The target is an Activator of Hsp90 ATPase homologue 1/2-like C-terminal domain-containing protein, or one domain of it: MDNIIERTVAASPSRVWELWTTPQGISAWWAPEGFRTDVTRLDLRPGGELVYTMTAVAPEQIAFMEQYGMPLATESRKFFVDVEEPSRLSYRSVIDFVPDHETYEHLTVVELSPEGEGTRIVMHIEPLHDEVWTERLTQGRTNELDNLAALVAAE

The starting design is a 63-residue helical minibinder: MTRVEYLRMAAEDINKKFGFDIDASKVKTVDDLERLVSEEMNHVPLRDFLMRPLRELIEKLRQ

Predicted starting complex, target first:
Amino acid sequence: MDNIIERTVAASPSRVWELWTTPQGISAWWAPEGFRTDVTRLDLRPGGELVYTMTAVAPEQIAFMEQYGMPLATESRKFFVDVEEPSRLSYRSVIDFVPDHETYEHLTVVELSPEGEGTRIVMHIEPLHDEVWTERLTQGRTNELDNLAALVAAE
Amino acid sequence: MTRVEYLRMAAEDINKKFGFDIDASKVKTVDDLERLVSEEMNHVPLRDFLMRPLRELIEKLRQ
Repeated sequence: MDNIIERTVAASPSRVWELWTTPQGISAWWAPEGFRTDVTRLDLRPGGELVYTMTAVAPEQIAFMEQYGMPLATESRKFFVDVEEPSRLSYRSVIDFVPDHETYEHLTVVELSPEGEGTRIVMHIEPLHDEVWTERLTQGRTNELDNLAALVAAE
Repeated sequence: MTRVEYLRMAAEDINKKFGFDIDASKVKTVDDLERLVSEEMNHVPLRDFLMRPLRELIEKLRQ
């Protein structure tokens, strides 16, 4: 059973689309506090690749990474499936970080529709390999949508 | 600094960075640290970009 997250935000569907599909847009809201997103490749078409990094930028986070010899930046990849501007975007994420589990892909579907002067966002989240990880992902996506809502409210 | 002291310092640093509440006194081995980190991760939103760096750190400490 897919998890569904719904959120209405105070920006037009075209603006929300831009925030999901441009390097500058993605960089404005995908990273949690203390990190920066940099998009290094964006091929916005079915089968196209999105490559980006999350880089620690807060001083104490940098100090932590350096103390333990960890990289400051971590690369991630996604692959677009549906690209139907400005109403539907879907992409697969590579799940390669689960202990003792084979690498697999996970589908996210984003649907945008007008609602008043804003946009209704419906996000369909394919379950991960178990319920605990699925709930953690759902919470992460909810927090990301909170970031998006806050960003456009402050514009 | 002993290995146990180092692992406990690492646990405290992880707490500060990720907002975890690991009891460092329960950390005696790398396996303890890995388990306690995993338990904290079960209660927070998934941040996949930190999972690989943390896993790499734990593997590095295991060596």

The site combines helices, strands and loops of the target. One side offers the aromatic rings of Phe64 and Tyr68, with Met65 and Met70 nearby. The strands contribute Phe35, Tyr52, Met54 and Thr74, a loop carries Asp96 and Phe97, and another helix presents Trp133, Arg136 and several polar side chains.

All structures and binding effects here are computed, and none is measured. Each step modifies the best design so far, called the parent, and is judged against it.

## Step 1: R55P

Binder Arg55, in helix 3, becomes proline. The starting design cannot be placed reliably on the target, so the contacts of its residues are unknown. The replacement is predicted to impair binding and is dropped. The variant's placement is also uncertain. Proline lacks the backbone NH that helical hydrogen bonding requires, so it may distort helix 3.

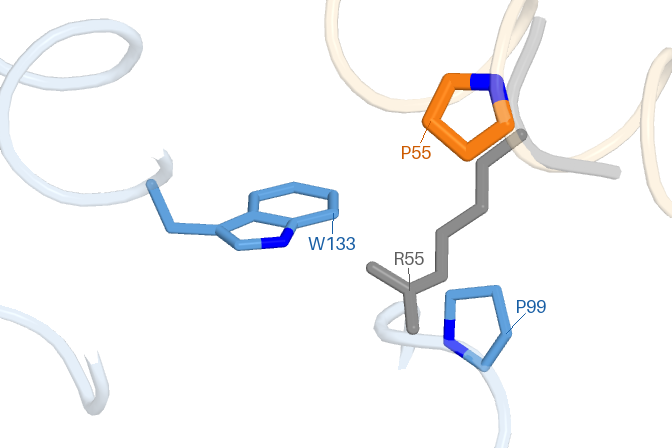
R55P near target Pro99 and Trp133, with the old binder laid onto the new pose; close-ups show the old side chain in gray, the new one in orange and target residues in blue. These views use one predicted model apiece and draw its polar contacts as dashes; only those that persist from model to model count as bonds in the text.

## Step 2: V44N

Binder Val44, in the loop between helices 2 and 3, becomes asparagine. This is predicted to be harmful, and valine stays. Neither design supplies trustworthy contacts to explain why, although a polar residue with different backbone preferences could change the shape of the loop.

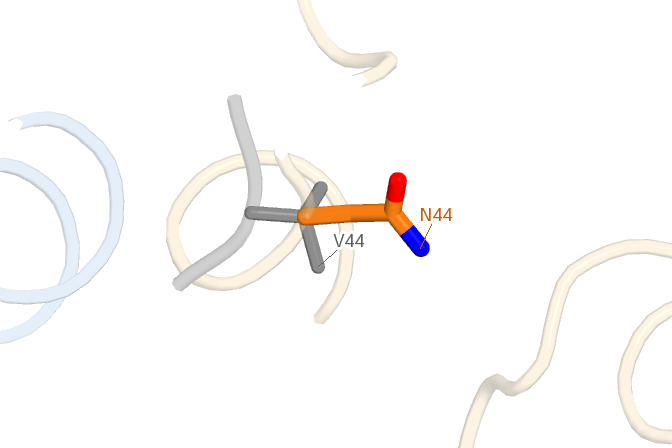
V44N, with the old binder laid onto the new pose and no target residue close enough to draw.

## Step 3: D13N and R55H

Binder Asp13 in helix 1 becomes its neutral amide, asparagine, while Arg55 becomes the shorter, mostly uncharged histidine. The pair is predicted to impair binding and is set aside. The binding mode remains unresolved. Losing either charge could matter, but the two effects cannot be separated.

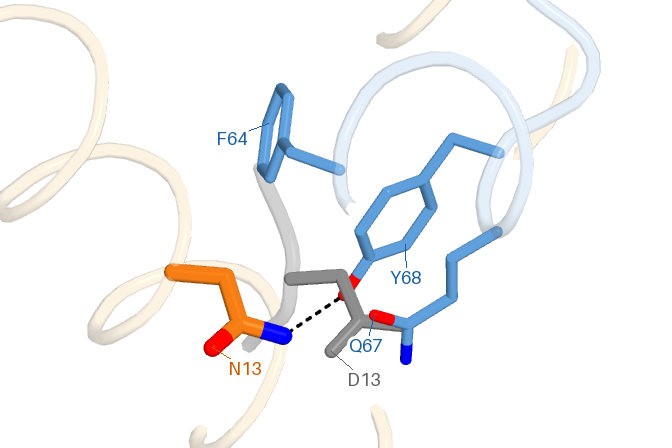
D13N with target Phe64, Gln67 and Tyr68.

## Step 4: R52T

Threonine takes the place of binder Arg52 in helix 3. The change is predicted to be harmful, so the starting design remains the parent. Again there is no dependable interface to inspect. Threonine has neither the reach nor the charge of arginine, and its beta branching suits a helix less well, any of which might contribute.

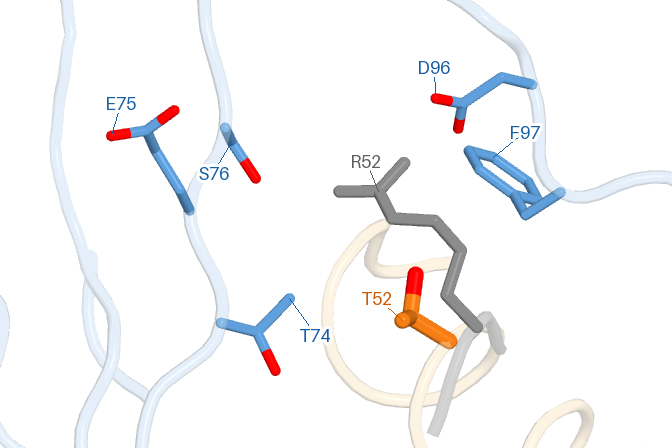
R52T with target Thr74, Glu75, Ser76, Asp96 and Phe97.

## Step 5: A10V and R55K

Binder Ala10 in helix 1 grows to valine, and Arg55 becomes lysine, keeping its positive charge. Together they are predicted to be harmless but bring no clear gain, and the parent is unchanged. The complex is still ill defined. Both replacements may be neutral, or one may offset the other.

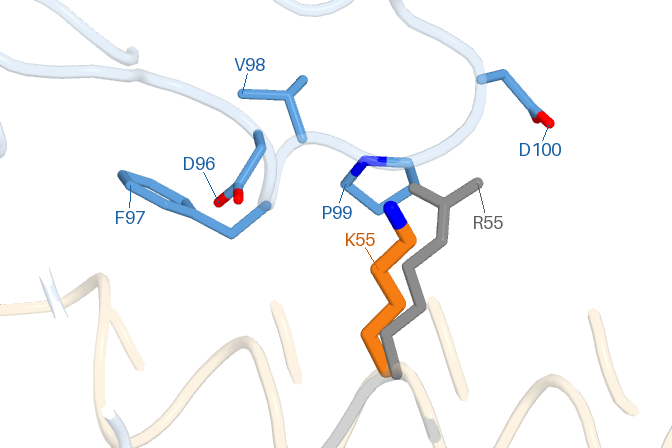
R55K beside the target loop from Asp96 to Asp100.

## Step 6: L50Q and R55K

The binder's lysine replacement is now paired with glutamine in place of Leu50, also in helix 3. This combination is predicted to improve binding and becomes the parent.

The binder now adopts a credible position on the target. Its Gln50 only grazes target Phe35 and Gln61, and its Lys55 lightly brushes target Phe97, so these contacts hardly explain the gain. It is tempting to credit glutamine, since step 5 also includes R55K. However, A10V could mask a benefit there, and neither replacement is tested alone.

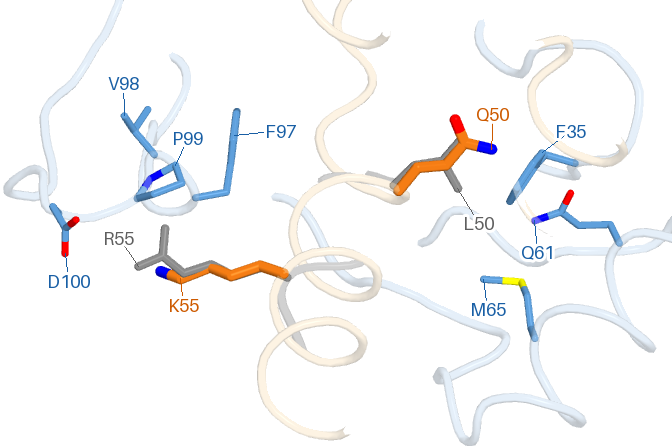
L50Q and R55K with target residues including Phe35, Gln61, Met65 and Phe97.

## Step 7: A10I and R52M

Binder Ala10, which rests against target Tyr68, becomes isoleucine. Binder Arg52, which lies against target Thr74 and Phe97 and forms a salt bridge with Asp96, becomes methionine. The pair is predicted to impair binding and is not kept.

The variant has no reliable placement. Methionine preserves a long side chain but cannot form the salt bridge, which would also fit the result for threonine in step 4. Isoleucine may additionally crowd the target's tyrosine, so the blame cannot be assigned.

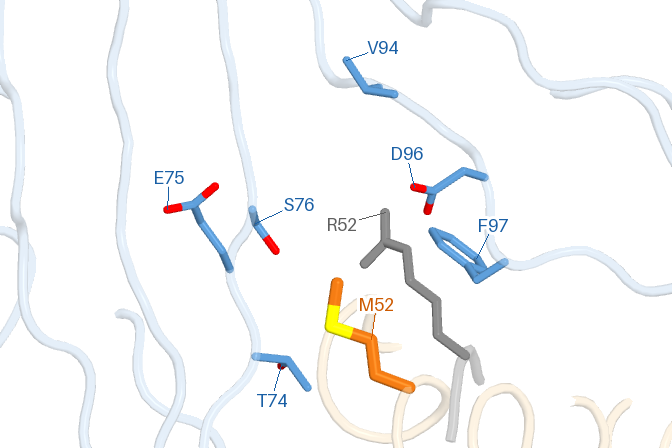
R52M with target residues including Thr74, Asp96 and Phe97.

## Step 8: F49H

Binder Phe49, early in helix 3, becomes histidine. The phenylalanine nestles among target Pro32, Phe35, Met54 and Thr74, with a backbone hydrogen bond to Thr74. On this parent the replacement is predicted to be harmful, and it is dropped. The contacts of histidine cannot be established. Its smaller, more polar ring may serve this largely nonpolar patch less well in the parent's arrangement.

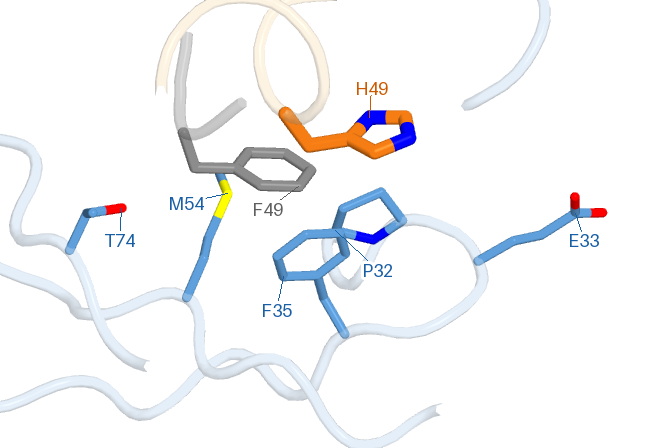
F49H with target Pro32, Glu33, Phe35, Met54 and Thr74.

## Step 9: P45Q and D48L

Binder Pro45, a loop residue touching target Gln139, becomes glutamine. Binder Asp48, which hydrogen bonds to target Ser76 and leans on Phe97, becomes leucine. These replacements are predicted to impair binding, and both are discarded.

The modelled complex becomes uncertain. Removing proline may loosen the loop, while leucine gives up a hydrogen-bonding group and a negative charge that generally suits the start of a helix. Either could be responsible.

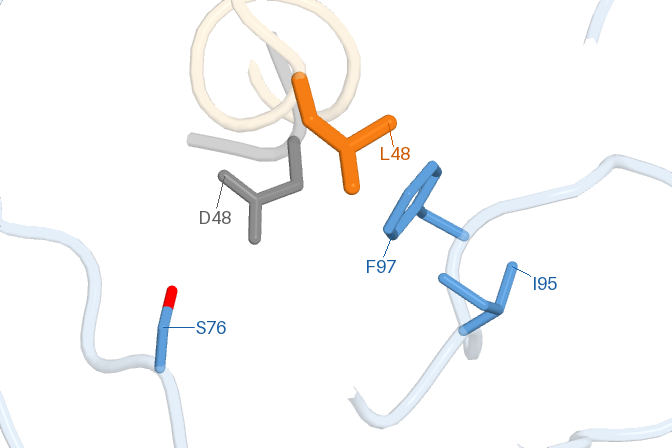
D48L with target Ser76, Ile95 and Phe97, the variant laid onto the parent's pose.

## Step 10: L46E

Glutamate replaces binder Leu46, a loop residue that contacts target Phe97, Trp133, Arg136 and Leu137 and shares a backbone-to-backbone hydrogen bond with Arg136. The change is predicted to be harmful, so leucine remains. No new contacts can be trusted. A likely cost is stripping water from a carboxylate among mostly hydrophobic neighbours, which the nearby arginine may not repay.

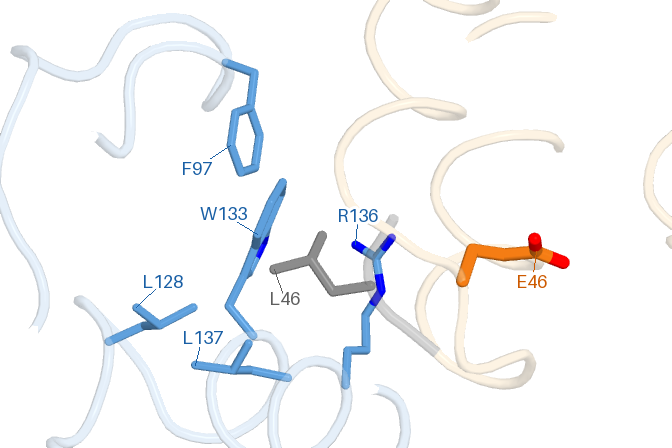
L46E with target Phe97, Leu128, Trp133, Arg136 and Leu137, the variant laid onto the parent's pose.

## Step 11: A10T and F49S

Binder Ala10, beside target Tyr68, becomes threonine, and binder Phe49, on the patch around target Phe35 and Met54, becomes serine. The combination is predicted to impair binding, and the parent stands. The variant's orientation is unclear. Serine probably leaves empty much of the space that a ring fills, though the branched threonine in helix 1 could also contribute.

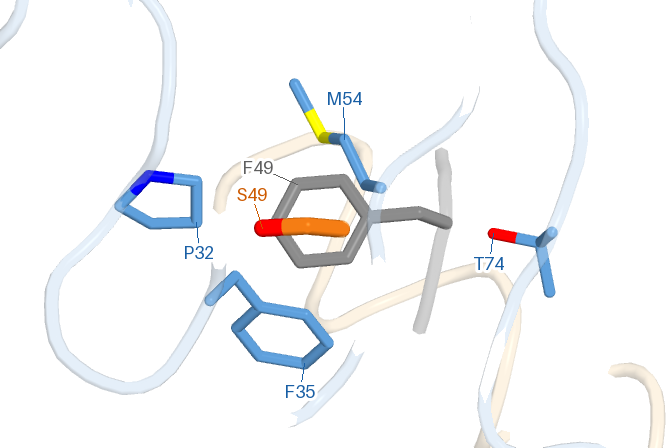
F49S with target Pro32, Phe35, Met54 and Thr74.

## Step 12: M51W

Binder Met51 in helix 3, which lies against target Phe97 and Trp133, becomes tryptophan. This is predicted to be harmful and is not carried forward. With no dependable model of the new interface, crowding is only a plausible reason: methionine can bend to fit beside aromatic rings, whereas a rigid indole needs more room.

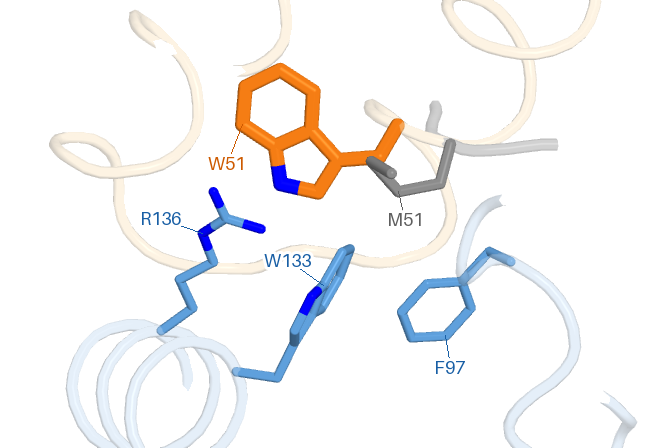
M51W with target Phe97, Trp133 and Arg136.

## Step 13: N42L

Binder Asn42 in helix 2 touches target Val132 and is changed to leucine. The replacement is predicted to impair binding, so asparagine stays. The variant cannot be positioned with confidence, and the parent's contact does not explain the loss, since leucine ought to suit a neighbouring valine. The polar amide or its backbone preferences may matter near the end of this helix.

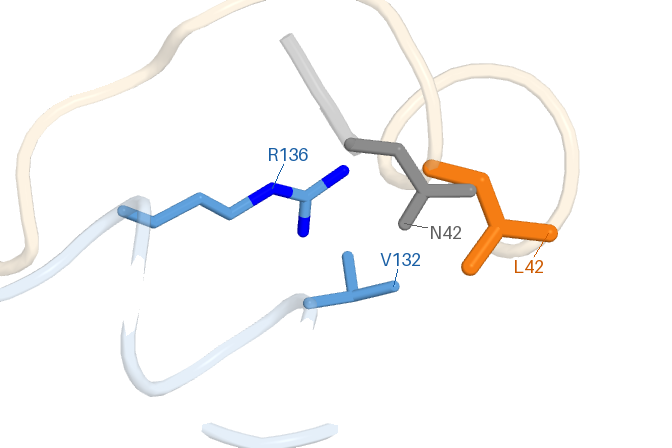
N42L with target Val132 and Arg136.

## Step 14: K17I

Binder Lys17 in helix 1 becomes isoleucine. The lysine hydrogen bonds to target Gln61 and lies along Gln61 and Phe64. The replacement is predicted to be helpful, and it joins L50Q and R55K in the parent.

Ile17 gives up the hydrogen bond and fits against target Glu60, Gln61 and Phe64. A compact hydrophobic group plausibly covers this surface at less cost than a flexible, charged one. Distant contacts shift too: binder Tyr6 meets target Tyr68, and binder Arg47 touches target Glu144 and hydrogen bonds to the backbone of Trp30. Meanwhile, binder Val44 loses its backbone hydrogen bond to target Arg136, and binder Leu46 leaves target Phe97 and Trp133. The gain may therefore partly reflect a resettling of the whole binder.

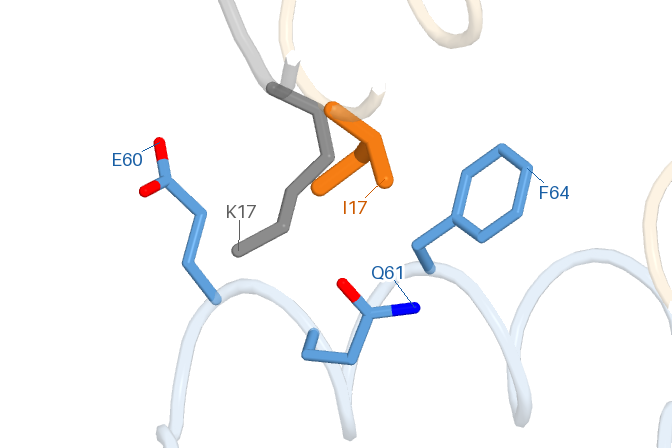
K17I with target Glu60, Gln61 and Phe64.

## Step 15: D13L

Leucine replaces binder Asp13, which sits against target Phe64 and Tyr68 and hydrogen bonds to the tyrosine. This is predicted to impair binding severely, and aspartate is retained.

The variant no longer has a well-defined binding mode. Aromatic neighbours might seem to invite leucine, but its side chain cannot accept a hydrogen bond from a tyrosine hydroxyl. That bond may help to align helix 1. The asparagine of step 3 could still accept one, hinting that charge also matters, although a second replacement clouds that comparison.

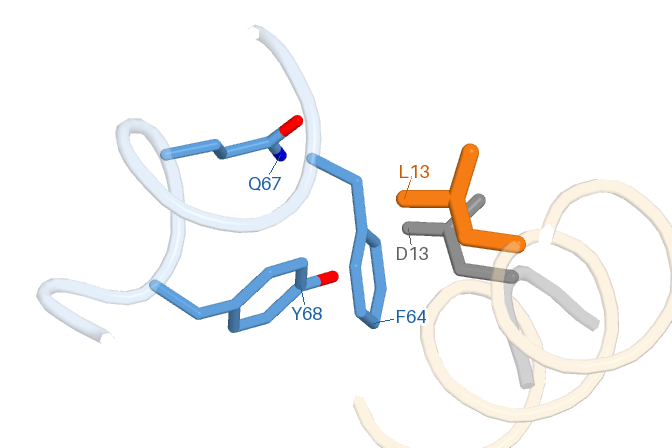
D13L with target Phe64, Gln67 and Tyr68.

## Step 16: F49H

Binder Phe49, still in contact with target Pro32, Phe35, Met54 and Thr74, becomes histidine in the parent carrying Ile17. The replacement is predicted to improve binding greatly and is kept.

His49 hydrogen bonds to target Tyr52 and rests against Tyr52 and Met54, so it probably benefits from combining a flat ring with a polar nitrogen. Elsewhere, binder Ser38 gains a hydrogen bond to target Arg136, and binder Met41 trades a backbone hydrogen bond to that arginine for packing. Binder Arg47 reaches target Pro32 but loses its salt bridge with Glu144, and binder Ile14 parts from target Phe64.

The same replacement is predicted to be harmful in step 8, and the two parents differ only by K17I. Ile17 may seat the binder so that histidine can reach its partner. A verdict on a replacement thus depends on the sequence around it.

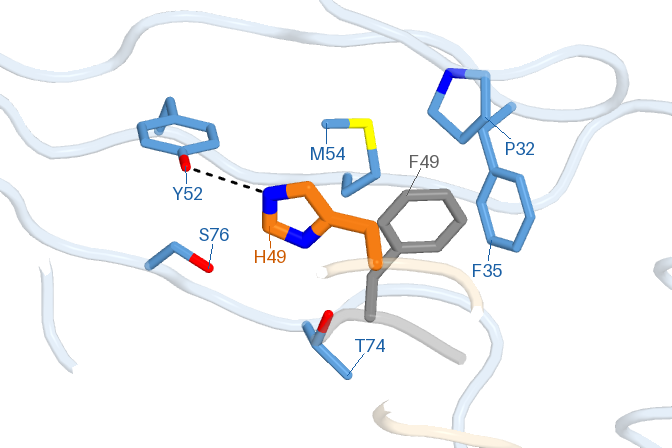
F49H with target Pro32, Phe35, Tyr52, Met54, Thr74 and Ser76.

## What the predictions favor

The best design carries K17I, F49H, L50Q and R55K, and is predicted to bind far better than the start: MTRVEYLRMAAEDINKIFGFDIDASKVKTVDDLERLVSEEMNHVPLRDHQMRPLKELIEKLRQ

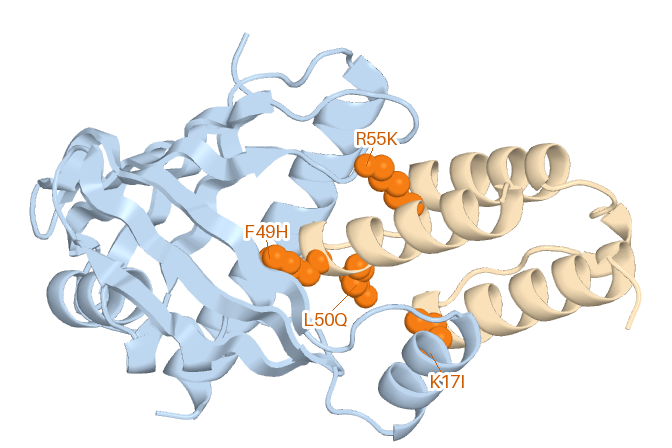
The whole final complex, with the target in pale blue, the binder in pale orange and side chains that differ from the start as orange spheres.

On binder helix 1, facing the target helix that bears Phe64 and Tyr68, the predictions favor a hydrogen-bonding aspartate at position 13 and a hydrophobic isoleucine at 17. A small alanine fits at 10, although larger residues there are tested only in pairs.

On binder helix 3, they favor histidine at 49 for target Tyr52, provided binder Ile17 is present, along with flexible methionine at 51 for target Phe97 and arginine at 52 for target Asp96. Binder Gln50 and Lys55 are supported as a pair, ending up against target Pro32 and the Asp96 loop respectively. Binder Pro53 and Leu57 add nonpolar contact around target Met70, but neither is varied.

The middle of the binder supplies much of the polar network in the final model. Its Ser38 and Asn42 hydrogen bond to target Arg136, its Arg47 bonds to target Trp30, Asn143 and Asn147, and its Asp48 forms a salt bridge with target Arg141.

The predictions argue against leucine at binder positions 13 and 42, asparagine at 44, glutamate at 46, tryptophan at 51, loss of arginine at 52 and proline at 55. Overall, they favor nonpolar side chains that fit the target's aromatic surfaces without crowding them, and polar ones wherever the target offers a hydrogen bond or an opposite charge.